# Designing a nanobody against a Campylobacter lipoprotein

The target is a putative periplasmic lipoprotein (DUF1425 domain) from Campylobacter.

Target sequence: MKKLAMFLICAMLFGCAGNSDIVLGDNGYNSNLVSLEAIDRDIVQGINHRFNDLGLLEFQVILKSNSEMDVAYKVIWLDESGFELRNSIDESYKVLRLNANRQISINKLAQDKRAKSFKIYLTTKGL

Starting nanobody, numbered sequentially: QVQLQESGGGLVQAGGSLRLSCAASRSISGFIAMNWYRQPPGMQRELVATITSYGTAFYADSVKGRFTISRDRARNTVYLQMNSLKPEDTGVYYCNARVDDPDSDGEYQYWGQGTQVTVSS

All structures and outcomes here are computed predictions, and none has been tested by experiment.

## The CDR2 and CDR3 contacts

If we introduce T52Q and S53A into the nanobody's CDR2, should we expect it to improve?

Result: No, expect a large decline. Binder T52 originally rests against target Q111, while S53 has no stable partner. The mutant cannot be placed reliably on the target, so contacts cannot explain the loss. The starting design remains the running best.

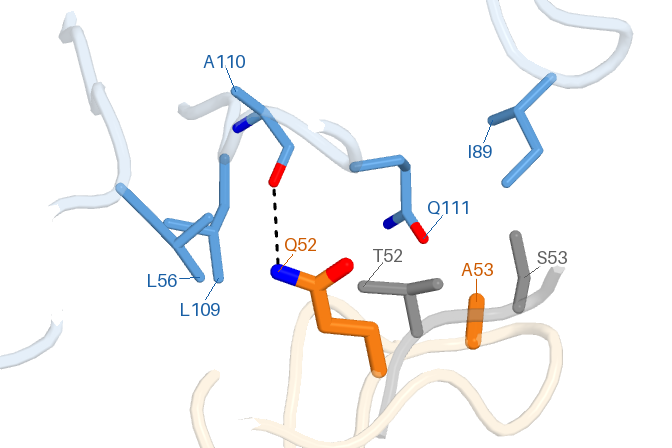
T52Q and S53A near target I89 and Q111, with old side chains gray, new ones orange and target residues blue. Here and below, any dashes link polar atoms that lie close in one sampled model; the text goes by what most predictions agree on, which may be fewer bonds.

Which label fits F58Y with D103S: beneficial, detrimental or neutral?

Result: Beneficial, by prediction. Either ring at binder position 58 lies against target L54, L56 and K113, but tyrosine trades contact with Q111 for a hydrogen bond to the K113 backbone, a plausible source of the gain. Binder S53 also gains a backbone hydrogen bond to target Q111, while D103S gives up only a faint touch on target V95. Both substitutions carry forward.

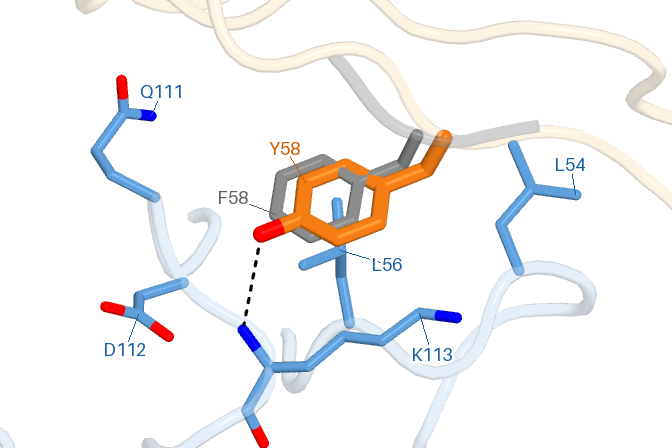
F58Y beside target L54, L56 and K113.

Is the mutant with A33S, R98Q and P102A a gain or a loss for binding?

Result: A large predicted loss. R98Q removes the salt bridge to target E58, and P102A loses its hold on target L96. Position 33 only grazes target L109 either way. Binder Y58 also loses its hydrogen bond, so several causes are possible.

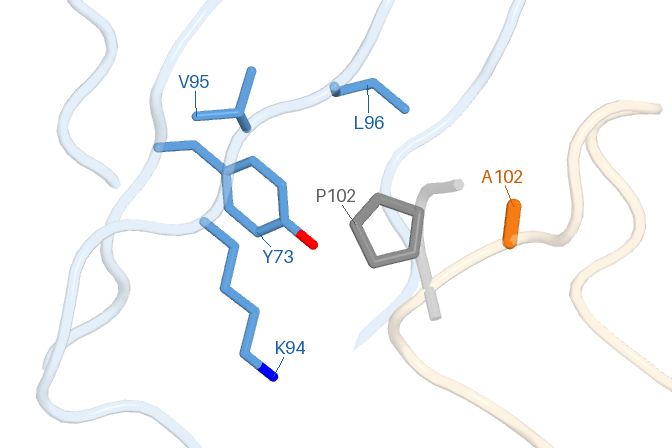
P102A near target Y73 and L96.

Does T52A with Y108P improve binding to the target?

Result: No, predicted binding is worse. Alanine still meets target Q111, but proline loses the tyrosine's contact with target N107. Binder Y54 also lets go of target N87 and Q111. The running best is unchanged.

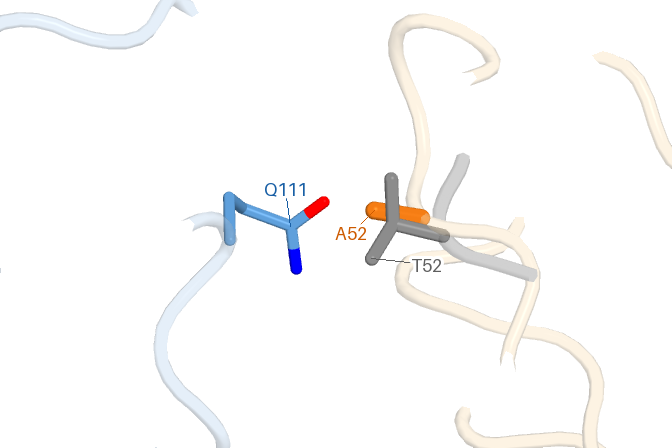
T52A beside target Q111.

Should we expect an improvement from P102G, S104E and D105P in CDR3?

Result: Yes, an improvement is expected. Firm contact with target L96 gives way to light touches along target L96, Q103, I104 and S105. These hardly explain the gain, though flexible glycine and a relocated proline may let the loop fit the target better. All three join the running best.

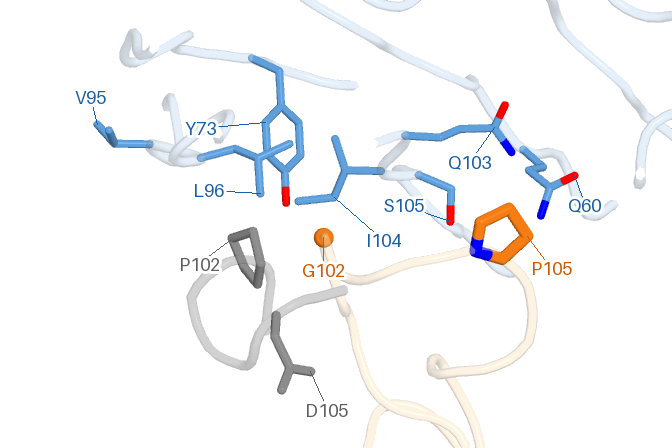
P102G and D105P near target L96, Q103, I104 and S105.

Are Y58F, G102P and P105D together beneficial, detrimental or neutral?

Result: Strongly detrimental in the prediction. Restoring these starting residues recovers packing on target L96 and adds a salt bridge to target R102. However, phenylalanine lacks the hydroxyl to bond with the target K113 backbone, the nanobody shifts, and binder I32 and S53 lose their hydrogen bonds to target Q111. A new salt bridge need not mean a better interface.

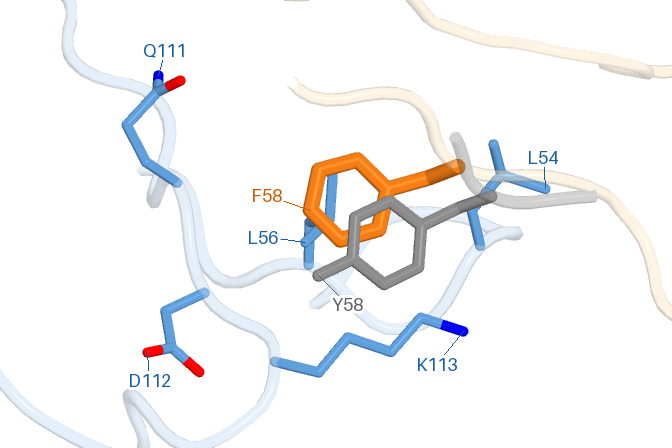
Y58F beside target L54, L56 and K113.

## Charged and aromatic contacts

Would you call R98L with D100S a gain or a loss?

Result: A loss, as modelled. Binder R98 pairs with target E58, and D100 with target K94 and K108. The neutral replacements forfeit these salt bridges, and new contacts, including a backbone hydrogen bond between S100 and target N107, apparently cannot compensate. The charged residues stay.

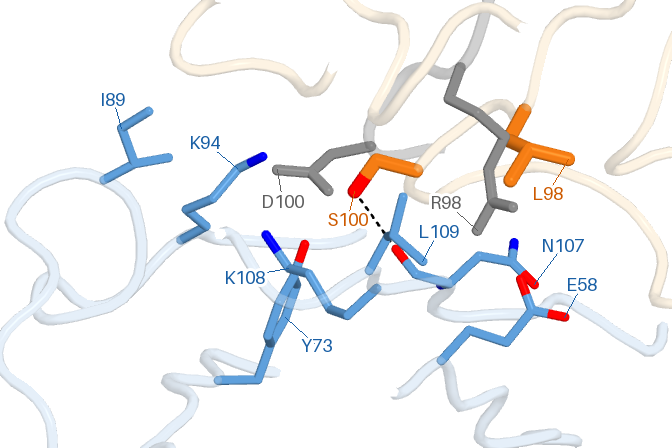
R98L and D100S near target E58, K94, N107 and K108.

Do T50V, Y54D and P105F improve binding?

Result: No, they make predicted binding much worse. Binder Y54 hydrogen-bonds to target N87 and the S88 backbone and leans on Q111; the short, charged aspartate keeps none of this. Valine fits more closely against target L54 and L56, but F105 only brushes the target, and binder Y108 leaves target N107. Losing the tyrosine at 54 is a likely contributor.

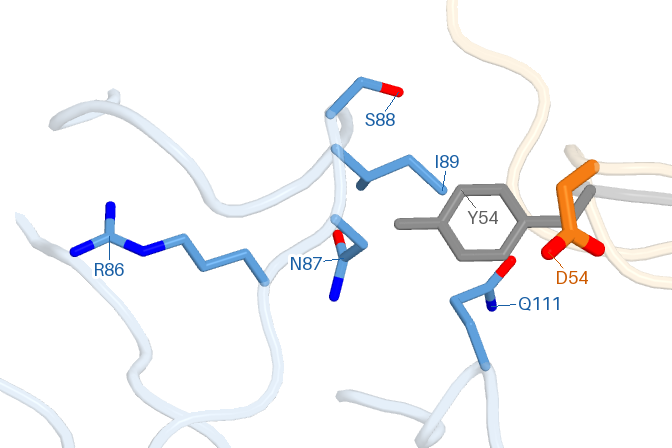
Y54D near target N87, S88 and Q111.

If we introduce D100E, G102K and Y108F, should the binder improve?

Result: No, expect a steep decline. Glutamate keeps the salt bridges to target K94 and K108, phenylalanine still lies on target N107, and lysine skims target L96 and I104. The contacts do not explain a drop this large.

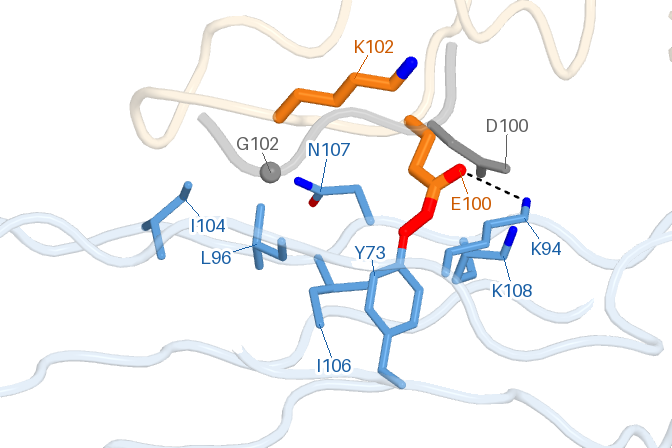
D100E and G102K near target K94, L96, I104 and K108.

How would you label A33Y, Y58I and Y108T: beneficial, detrimental or neutral?

Result: Predicted to be severely detrimental. Binder Y33 makes new hydrogen bonds to the backbone of target L109, A110 and Q111. Yet I58 lacks the bond to target K113, T108 loses target N107, and binder D100 loses its salt bridge to target K108. The nanobody also shifts, perhaps to accommodate the bulky ring at 33.

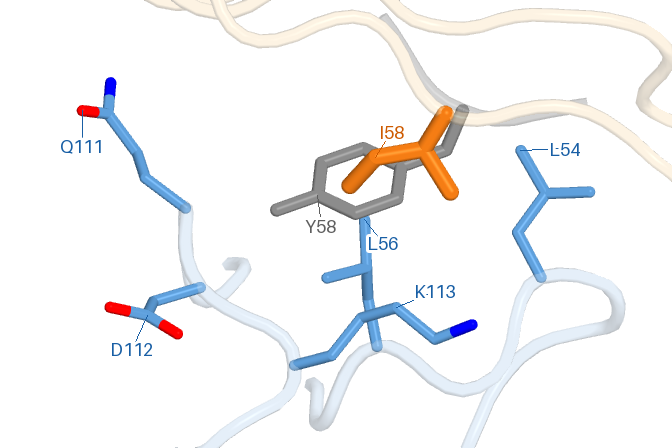
Y58I beside target L54, L56 and K113.

## Around target L56, I89 and Q111

Is T52L with S53N a gain or a loss for binding, in your view?

Result: A gain, according to the prediction. Leucine keeps the contact with target Q111 and also reaches the hydrophobic target L56. Asparagine retains the backbone hydrogen bond to Q111 and exchanges serine's side-chain bond for packing against target I89. The broader packing seems to outweigh that lost bond and binder Y54's lost contact with Q111. This mutant becomes the running best.

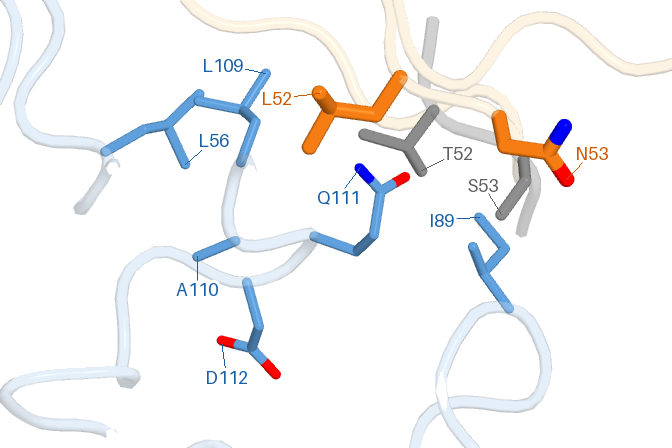
T52L and S53N beside target L56, I89 and Q111.

Does L52S with Y54E improve binding?

Result: No, computed binding weakens. The small serine meets target Q111 but no longer L56, and glutamate loses the tyrosine's hydrogen bonds to target S88. Binder D100 also parts from target K94. Both acidic replacements at 54 accompany declines, although neither is tested alone.

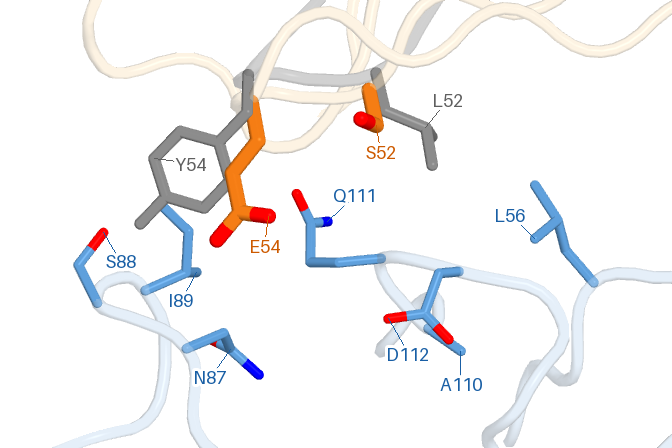
L52S and Y54E near target L56, S88 and Q111.

## The binder loops along the target strand

Should we expect F31L, I32L and V99R to improve the binder?

Result: Yes, expect an improvement. In CDR1, L32 keeps isoleucine's contacts with target I89, L109 and Q111 and adds K108. Binder L31 has no steady partner, and R99 only grazes target N107. Elsewhere, binder S103 gains backbone hydrogen bonds with target S105, P105 settles against target Q103, and D100 no longer sits near the like-charged target D90. Some of the benefit may therefore be indirect. All three carry forward.

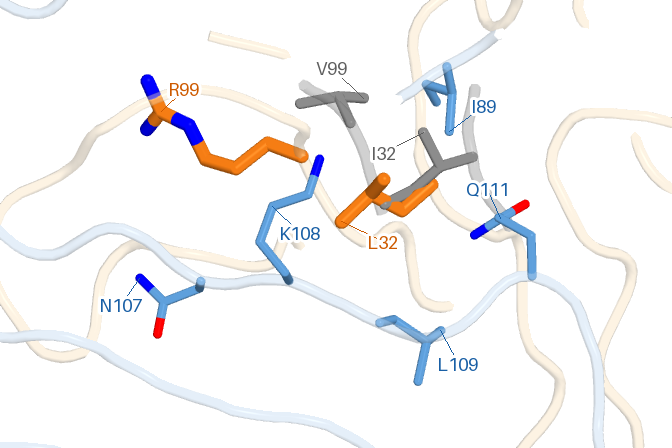
I32L and V99R near target I89, N107, K108 and L109.

Is Y59W with S103T beneficial, detrimental or neutral?

Result: Neutral, as predicted. Either ring at 59 scarcely reaches target L54. Threonine preserves the backbone bonds to target S105 and adds one from its side chain, which may merely replace a bond to water. Neither substitution is kept.

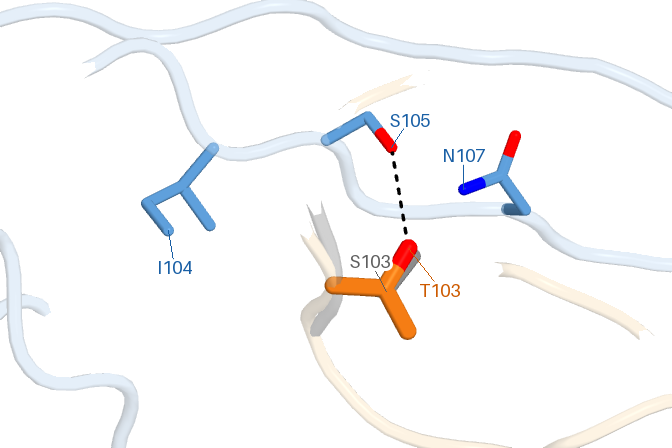
S103T beside target I104, S105 and N107.

Would you judge L32F with Y108H a gain or a loss?

Result: A large loss in modelled binding. Leucine nestles among target I89, K108 and L109, whereas phenylalanine holds no steady contact, suggesting that its ring does not fit there. Histidine still meets target N107, but binder T50 loses target L54.

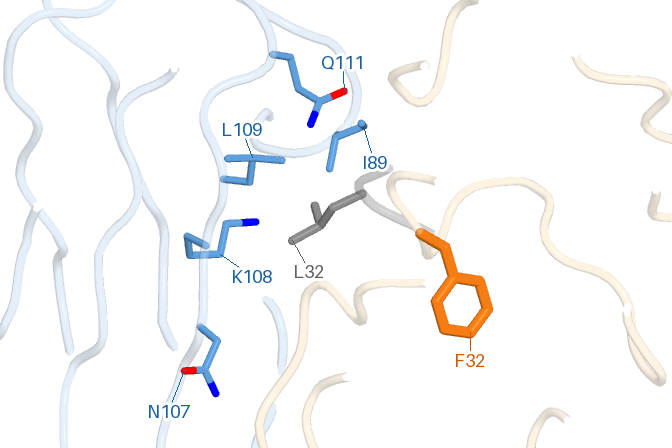
L32F near target I89, K108 and L109.

Do N53Q, Y58L and R98P improve binding to the target?

Result: No, binding is predicted to be far worse. Glutamine preserves asparagine's contacts, but leucine lacks the hydrogen bond to target K113, and proline removes the salt bridge to target E58. Proline may also distort the base of CDR3.

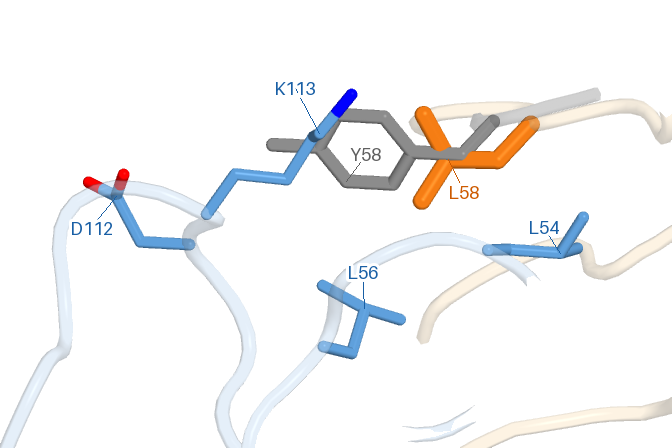
Y58L beside target L54, L56 and K113.

If we introduce L52I and P105T, should we expect an improvement?

Result: No, expect a decline. Isoleucine, branching closer to the backbone, keeps target Q111 but misses L56. Threonine loses proline's contact with target Q103, and binder S103 loses a hydrogen bond to target S105, perhaps because the loop is less constrained. The running best stands.

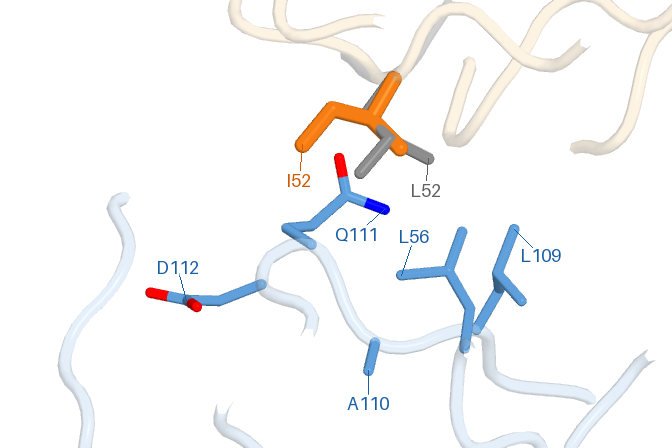
L52I near target L56 and Q111.

## The whole interface

The best design overall is the mutant that adds F31L, I32L and V99R to the retained T52L, S53N, F58Y, P102G, D103S, S104E and D105P. It is predicted to be far better than the start.

Its sequence: QVQLQESGGGLVQAGGSLRLSCAASRSISGLLAMNWYRQPPGMQRELVATILNYGTAYYADSVKGRFTISRDRARNTVYLQMNSLKPEDTGVYYCNARRDDGSEPGEYQYWGQGTQVTVSS

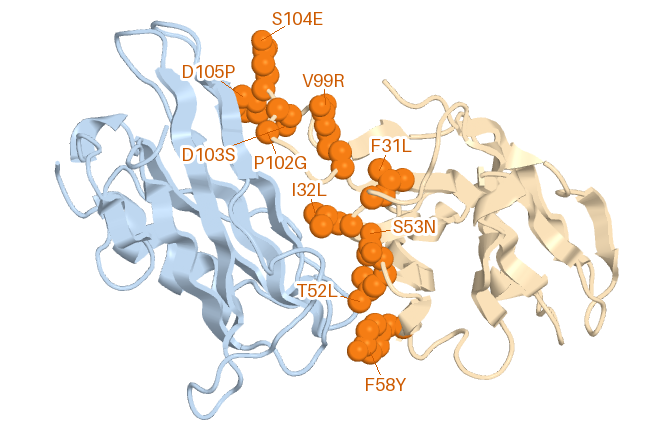
The final complex, with the target pale blue, the binder pale orange and side chains that differ from the start as orange spheres.

What does this target want from a binder? Every mutant combines substitutions, so preferences at single positions are inferences.

In CDR1 and CDR2, the predictions favor packing of the right shape, supported by hydrogen bonds. Leucine at 32 fits against target I89, K108 and L109, and leucine at 52 spans target L56 and Q111. Asparagine at 53 meets target I89, and tyrosine at 54 meets target S88. Tyrosine at 58 covers target L54 and L56 while bonding to the K113 backbone, with binder L47 and T50 also resting on target L54.

In CDR3, they favor complementary charges: R98 against target E58, D100 against target K94 and K108, and E104 against target R102. Glycine at 102 and proline at 105 may help the backbone of S103 pair with target S105, while tyrosine at 108 lies on target N107.

The predictions disfavor mutants that neutralize binder 98 or 100, put aromatic rings at 32 or 33, place acids at 54, or replace the tyrosines at 58 and 108, even when new contacts appear elsewhere.